# Designing a minibinder for an Acidithrix stress responsive A/B barrel domain protein

Target sequence: MLRHMVIFKFKEDTDPKAIDLLADELSKFYTGYVGFTKAIRGKDLKLRQGNGDLGICVDFESEQEFRAYADDKDHLELIKNYVAPIIESRAAVQIEI

Starting binder: SEKEEELLAKMNRNTQAHFQNLIDEAIPIDYEKARKGFHKLGLRWYREMGIGDSEKEFDKLFARFEKQLKKTFKKFQKRAAKAAKERAKKANQ

Backbone model:
């Protein structure tokens, strides 16, 4: 199994409503995208300085399922419309589990 | 065929995992969105497993899956309502 983890950091003056909108749009996407075994998203709890702003964890049965997710048109459109306008940085890793 | 039954079993297991994940994440289950997602995923698996290439032929197999999908949805909707009630109870403590 493959675990994909993403940490987003948003631009300093980002409207908190835009982060909430992104979280809502991720939830909507997860209702219809069924090619993963687990998908978690959550806003950072602000427990430490230097943290990112939004965490995402998605589990896939195989690398092929991850590649299908990564190339999914609805997923790419979500990134373009809701992530790209507010993103400062993105960190990602795929690990075997 | 054996491959067709294997695909239906795989799709059914994935349906249960998908609905349970939505419950765990407090995301409402949307039957129509899930159905469309499973049609897309199932057709891709149908082709990858070498069962066939035709969407028209896959749709016959999907109709069988959809009967089970409706049953699974009703089961998990009940489970989702129970989970939502438990969350509301704990939020009031």
């Amino acid at each position: 199994m493959l675990r994909h983890m993403v940490i987003f950091k948003f631009k300093e003056d980002t409207d908190p409503k835009a982060i909430d909108l992104l979280a809502d749009e991720l939830s909507k996407f997860y209702t219809g995208y069924v090619g993963f075994t687990k998908a978690i998203r959550g806003k950072d709890l602000k427990l430490r300085q230097g943290n990112g702003d939004l965490g995402i964890c998605v589990d896939f049965e195989s690398e092929q399922e991850f590649r299908a997710y990564a190339d999914d048109k609805d997923h790419l459109e979500l990134i373009k419309n809701y992530v790209a306008p507010i993103i400062e940085s993105r960190a990602a890793v795929q690990i075997e589990i | 065929s054996e491959k067709e039954e294997e695909l239906l079993a795989k799709m059914n297991r994935n349906t249960q995992a998908h609905f349970q994940n939505l419950i765990d994440e407090a995301i409402p289950i949307d039957y129509e969105k899930a159905r469309k997602g499973f049609h897309k995923l199932g057709l891709r698996w149908y082709r990858e497993m070498g069962i066939g290439d035709s969407e028209k032929e896959f749709d016959k197999l999907f109709a069988r899956f959809e009967k089970q999908l409706k049953k699974t949805f009703k089961k998990f909707q009940k489970r989702a309502a129970k989970a939502a009630k438990e969350r509301a109870k704990k939020a009031n403590q």

Every structure and binding effect described here is a computational prediction, not a measurement.

## Helix 2 and target V34

Binder F38 rests against target V34, and binder R44 forms a salt bridge with target E65. Do the swaps F38L and R44Q leave the binder holding the target better or worse than the starting design?

Far worse, by prediction. No reliable bound arrangement emerges, so contacts cannot explain the loss, and the starting design stays.

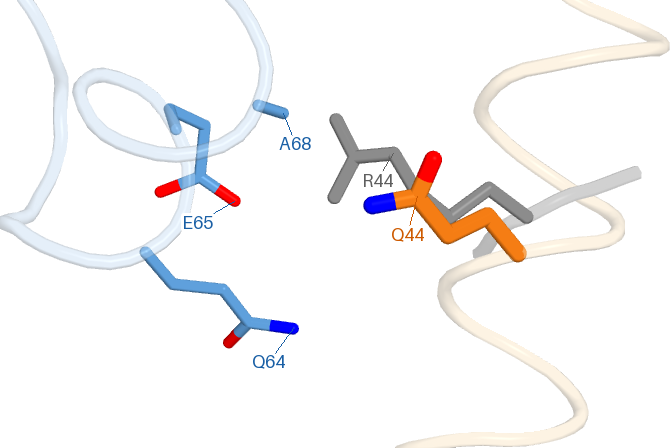
R44Q, with the old side chain gray, the new one orange, and target Q64, E65 and A68 blue. Dashes in these pictures mark polar contacts in a single prediction; the text goes by what most predictions agree on, which may be fewer bonds.

Binder G37 grazes target G32 and V34, while K56, on helix 3, makes no lasting contact. True or false: G37A with K56A would boost affinity?

True, predicted affinity rises, and both swaps are kept. A37 sits against target V34, while A56 stays off the interface. The added methyl may fill a gap and steady the helix, though neither swap is tested alone.

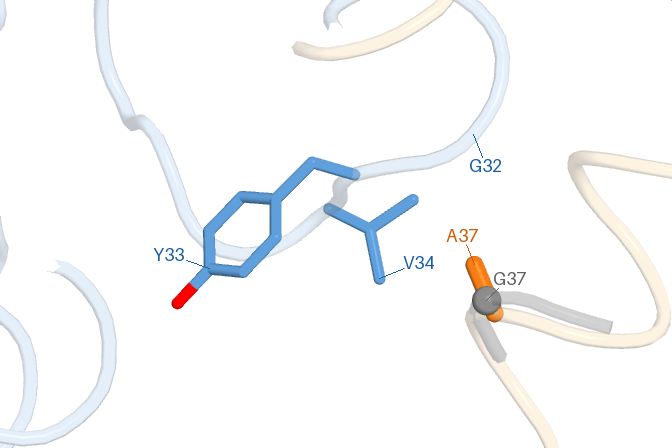
G37A beside target G32, Y33 and V34.

Is F38N, which removes a binder ring lying against target V34, favourable or unfavourable?

Favourable in the prediction, and it joins the best design so far. N38 only brushes target V34, and the binder shifts, letting its K10 hydrogen-bond to target S62 and Q64. The smaller side chain may allow this resettling.

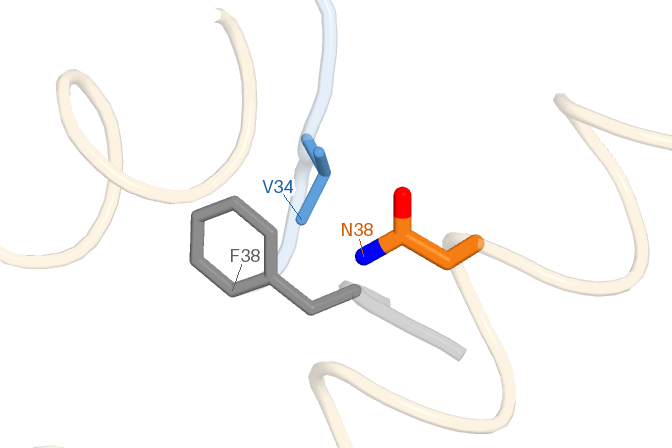
F38N beside target V34.

## The acidic patch around target E65

On helix 1, K10 pairs with target E61 and E65 and hydrogen-bonds to S62 and Q64. On helix 2, M49 leans on target Q64. Does a candidate with K10Y and M49S bind better or worse than the best design so far?

Predicted binding is much worse, and both swaps are dropped. Y10 touches and hydrogen-bonds to target E65, while S49 hardly reaches target Q64. Losing a positive charge beside two glutamates may contribute.

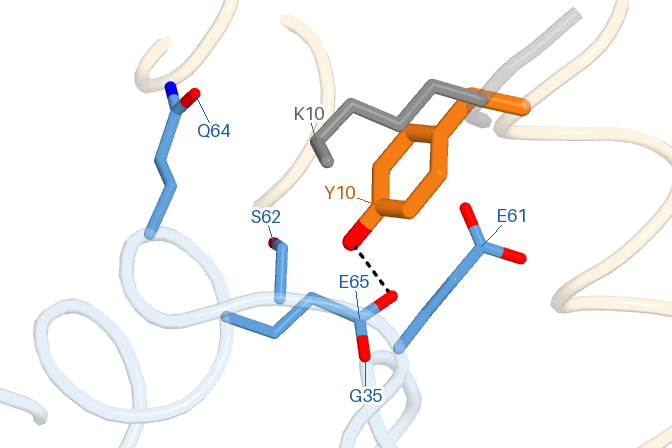
K10Y with target G35, E61, S62, Q64 and E65.

Binder N14, on helix 1, touches target G35 and hydrogen-bonds to E65. Binder R44 now meets target A68 and pairs with D71. True or false: N14M with R44H would raise affinity?

False; computed affinity falls steeply, and neither is kept. M14 lies against target G35 and T37, and H44 skims target A68. Either lost polar link could be responsible.

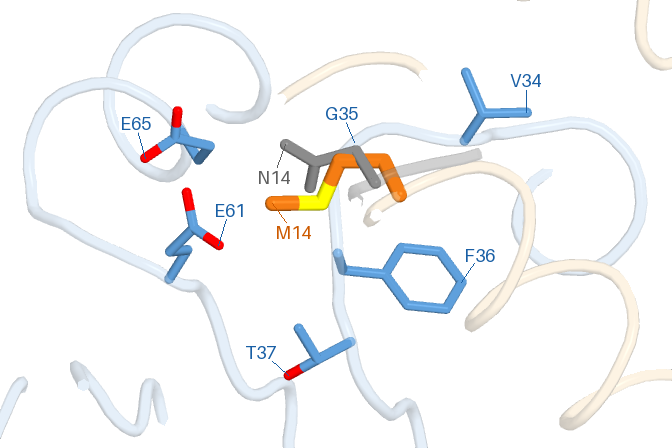
N14M near target G35, T37 and E65.

Is N14R alone, replacing that same amide beside target G35 and E65, favourable or unfavourable?

It is predicted to be strongly unfavourable, so N14 stays. R14 gains salt bridges to target E61 and E65, but binder K10 loses its hydrogen bond to target S62. Arginine may crowd a patch the lysine already occupies.

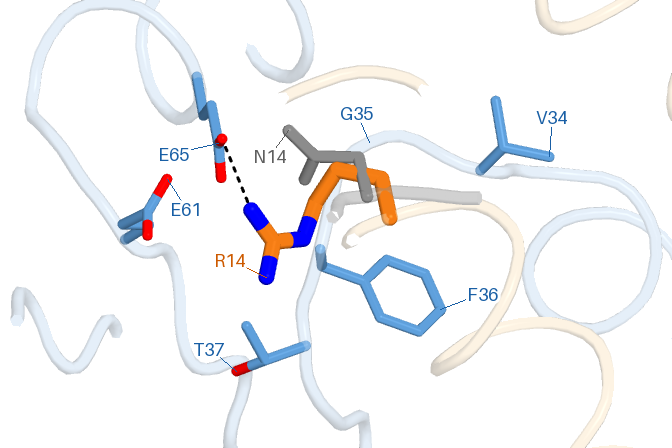
N14R near target G35, E61 and E65.

## Around target T31 and V34, and the flanks

Binder A37 nestles against target V34, which binder N38 only grazes. With A37L and N38D, does the binder hold the target better or worse than the best design so far?

Far worse, as modelled, and both are discarded. There is no dependable complex to inspect, though leucine may be too bulky or aspartate's charge costly beside valine.

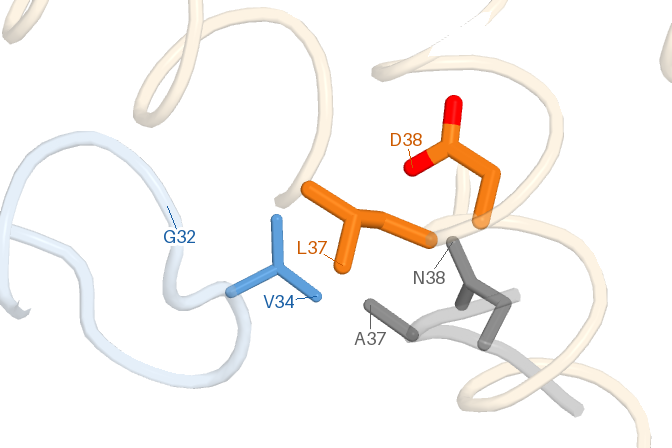
A37L and N38D with target G32 and V34.

I27, in the binder's loop, touches target T31, and E48, on helix 2, just reaches target Q64. True or false: I27M with E48R would strengthen binding?

False; predicted affinity drops sharply, and the pair is rejected. M27 still touches target T31, and R48 pairs with target D71. Binder K10 loses its hydrogen bonds to target S62 and Q64, but the contacts give no clear cause.

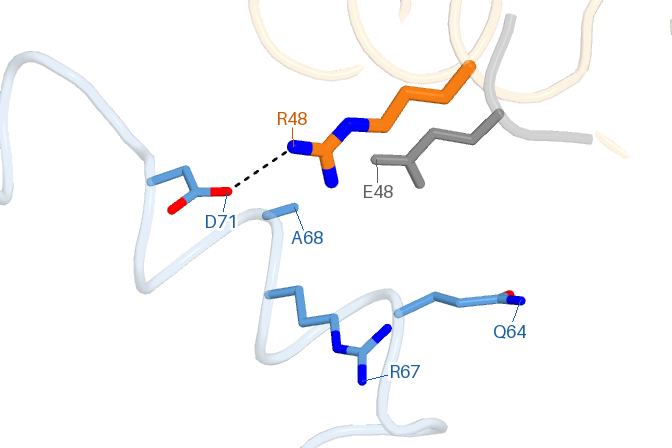
E48R with target Q64, R67, A68 and D71.

On helix 1, N21 hydrogen-bonds to the backbone of target T37, and L22 rests on target T31. Are N21S and L22Y together favourable or unfavourable?

Very unfavourable, by prediction, and neither is retained. The candidate finds no convincing placement. Serine may be too short to reach the backbone, or tyrosine too large to fit.

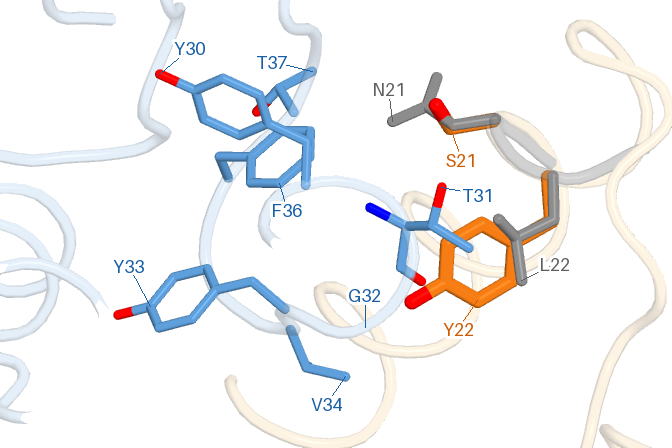
N21S and L22Y laid onto the earlier design's pose, near target Y30, T31 and T37.

On helix 1, E25 forms a salt bridge with target R41, while K82, on helix 3, has no steady partner. Does a candidate carrying E25Q and K82E bind better or worse than the best design so far?

Predicted binding is worse, so both swaps are dropped. Q25 touches target I40 and hydrogen-bonds to the backbone of target A39 and R41. The binder shifts, and its K10 lets go of target S62 and Q64. The new bonds may not repay those lost.

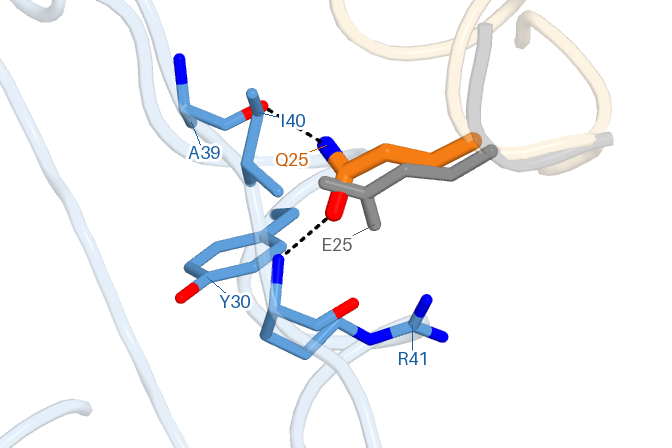
E25Q with target Y30, A39, I40 and R41, the old binder laid onto the new pose.

## Helices 1 and 2, from target E65 to Y30

Binder K10 engages target E61, S62, Q64 and E65, and A34, on helix 2, skims target V34. True or false: K10F with A34L would improve affinity?

False; modelled affinity is far lower, and neither stays. F10 lies against target E61 and E65, and L34 against target G32. As with tyrosine, a ring cannot replace lysine's salt bridges, although a second swap clouds both tests.

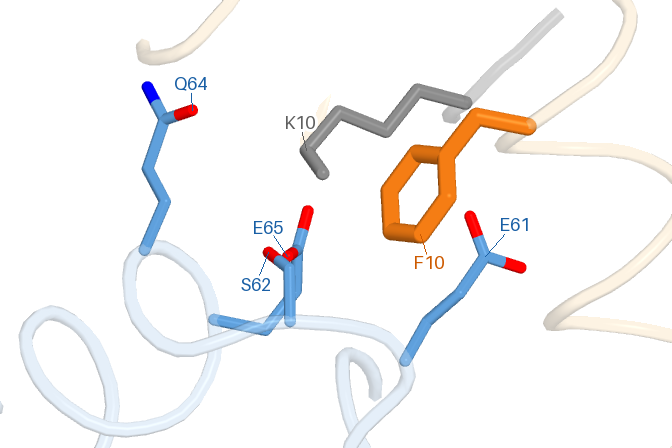
K10F with target E61, S62, Q64 and E65.

Is N14A, which removes the binder amide contacting target G35 and E65, favourable or unfavourable?

Unfavourable, as computed, and this candidate is set aside. A14 only brushes target V34 and G35. The lost hydrogen bond to target E65 probably matters in this pose.

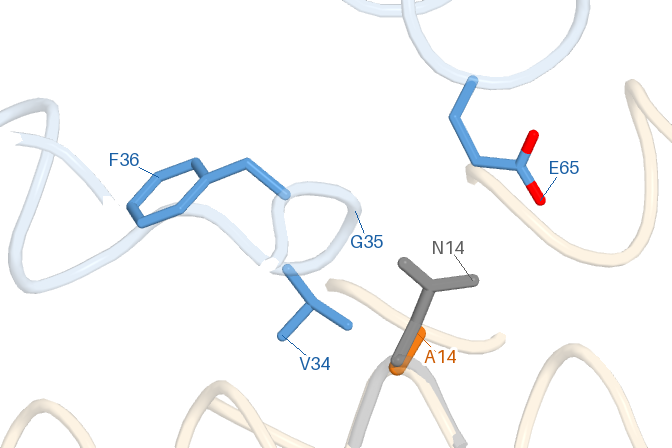
N14A with target V34, G35, F36 and E65.

Binder N38 makes glancing contact with target V34. Does N38M leave the binder gripping the target better or worse than the best design so far?

Worse, by prediction, so asparagine remains. M38 presses on target V34, as phenylalanine did, while binder K10 loses its hydrogen bond to target S62. A large hydrophobic side chain here may seat the binder less well.

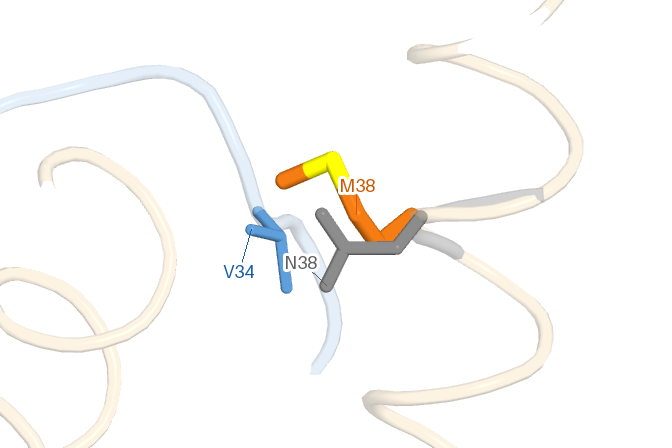
N38M beside target V34.

Binder N14 hydrogen-bonds to target E65, and binder E25 pairs with target R41. True or false: N14A with E25M would boost affinity?

True, predicted affinity rises, making this the best design so far. A14 merely grazes target V34, but M25 settles against target Y30, A39 and I40. The binder shifts, its K10 releasing target S62 and Q64 while its H18 bonds to the backbone of target T31. Since N14A alone hurts, E25M appears to supply the gain, probably by covering that hydrophobic patch.

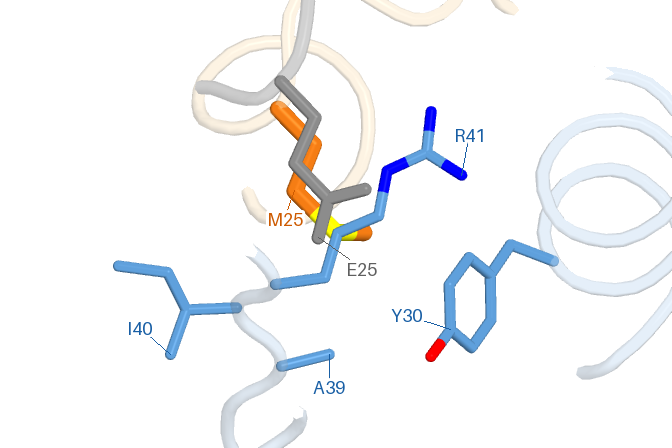
E25M with target Y30, A39, I40 and R41, the old binder laid onto the new pose.

## The target surface from S27 to V34

Binder I27 now lies against target S27 and Y30. Is I27Q favourable or unfavourable?

It is predicted to be unfavourable and is not kept. Q27 hydrogen-bonds to target S27 but leaves Y30, and binder D30 loses touch with target T31. Nonpolar packing seems worth more here than a hydrogen bond.

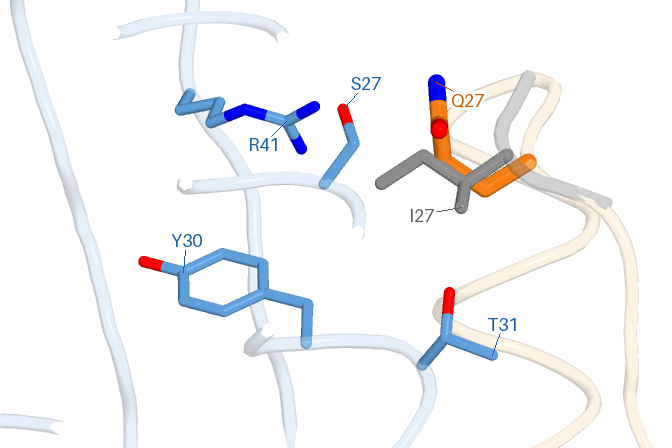
I27Q with target S27, Y30, T31 and R41.

Binder H18 hydrogen-bonds to the backbone of target T31 and Y33 and rests on T31 and V34. Binder R44 again pairs with target E65. With H18A and R44N, does the candidate bind the target better or worse than the best design so far?

Far worse, as modelled, and both are discarded. A18 scarcely reaches target Y33 and V34, and N44 holds no lasting contact. The shorter side chains probably give up useful anchors, though their shares cannot be separated.

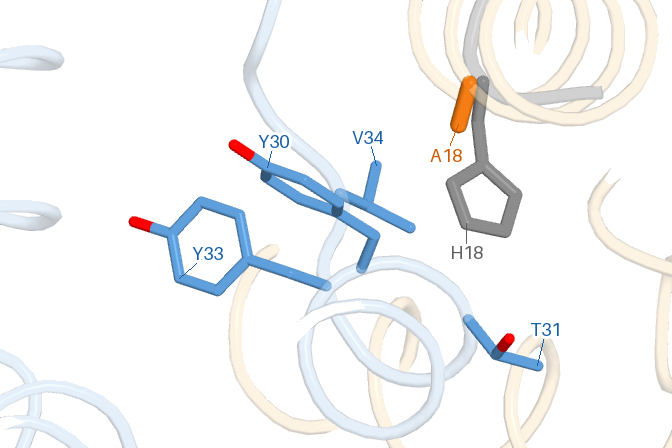
H18A with target Y30, T31, Y33 and V34.

Binder H18 holds those same backbone bonds, and binder N38 now sits against target V34. True or false: H18M with N38Q would increase affinity?

False; computed affinity goes down, and neither is adopted. M18 covers target T31, G32 and V34, and Q38 still meets target V34. Methionine cannot reproduce histidine's hydrogen bonds, a likely cost, though glutamine's extra length may also matter.

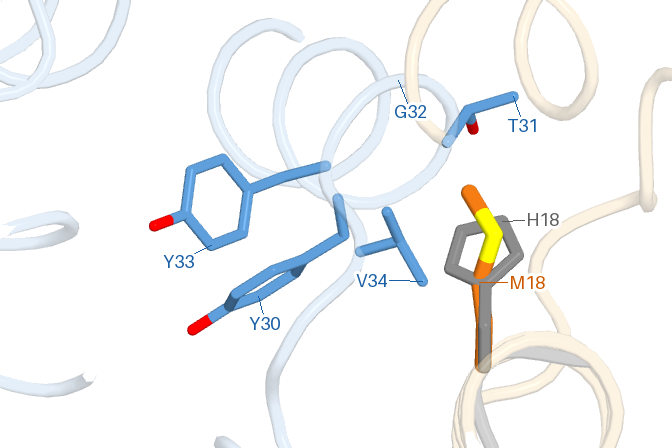
H18M with target Y30, T31, G32, Y33 and V34.

Is I27H, replacing the binder isoleucine against target S27 and Y30, favourable or unfavourable?

Unfavourable in the prediction, so isoleucine stays. H27 keeps both contacts and adds a hydrogen bond to target R41, yet binder D30 again leaves target T31. A polar residue here may rearrange the loop or cost more to pull out of water.

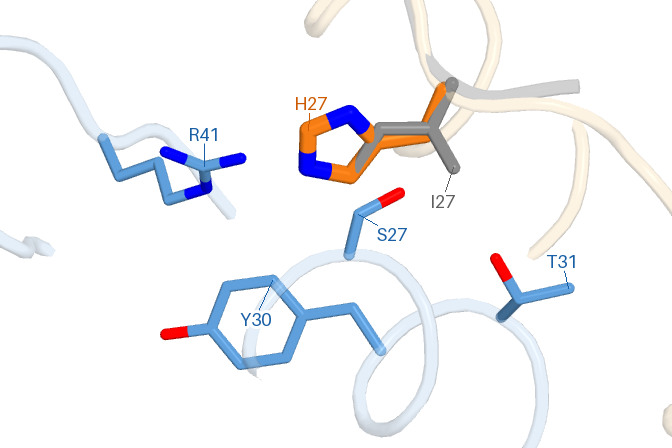
I27H with target S27, Y30, T31 and R41.

## The whole interface

The best design overall carries N14A, E25M, G37A, F38N and K56A. It has a confidently modelled interface and is predicted to bind far better than the start.

Final binder: SEKEEELLAKMNRATQAHFQNLIDMAIPIDYEKARKANHKLGLRWYREMGIGDSEAEFDKLFARFEKQLKKTFKKFQKRAAKAAKERAKKANQ

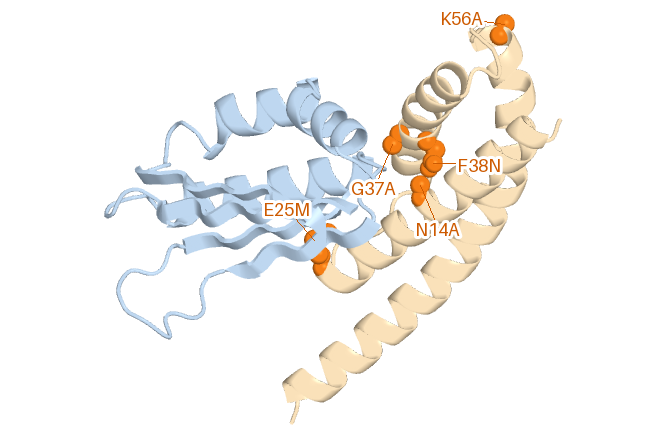
The final complex, with the target pale blue, the binder pale orange and side chains that differ from the start as orange spheres.

The predictions favour a binder that covers the hydrophobic spots around target Y30 and V34. Binder L22, M25 and I27 gather around the first, with methionine also reaching target A39 and I40. Around the second sit binder L41, a small alanine at 37 and a compact, neutral asparagine at 38.

They also favour keeping the binder's polar anchors: H18 and N21 for hydrogen bonds to the target backbone, and R44 for a salt bridge to target E65, although each is changed only alongside another swap. Binder D24 and K40 add salt bridges to target K38 and D72, whose value is untested.

In the binder, the predictions disfavour polar replacements at 27, large hydrophobic residues at 38, long side chains at 14 and, less certainly, aromatic rings at 10. An extra salt bridge or hydrogen bond does not by itself raise predicted affinity, so each swap has to be weighed against the contacts it disturbs.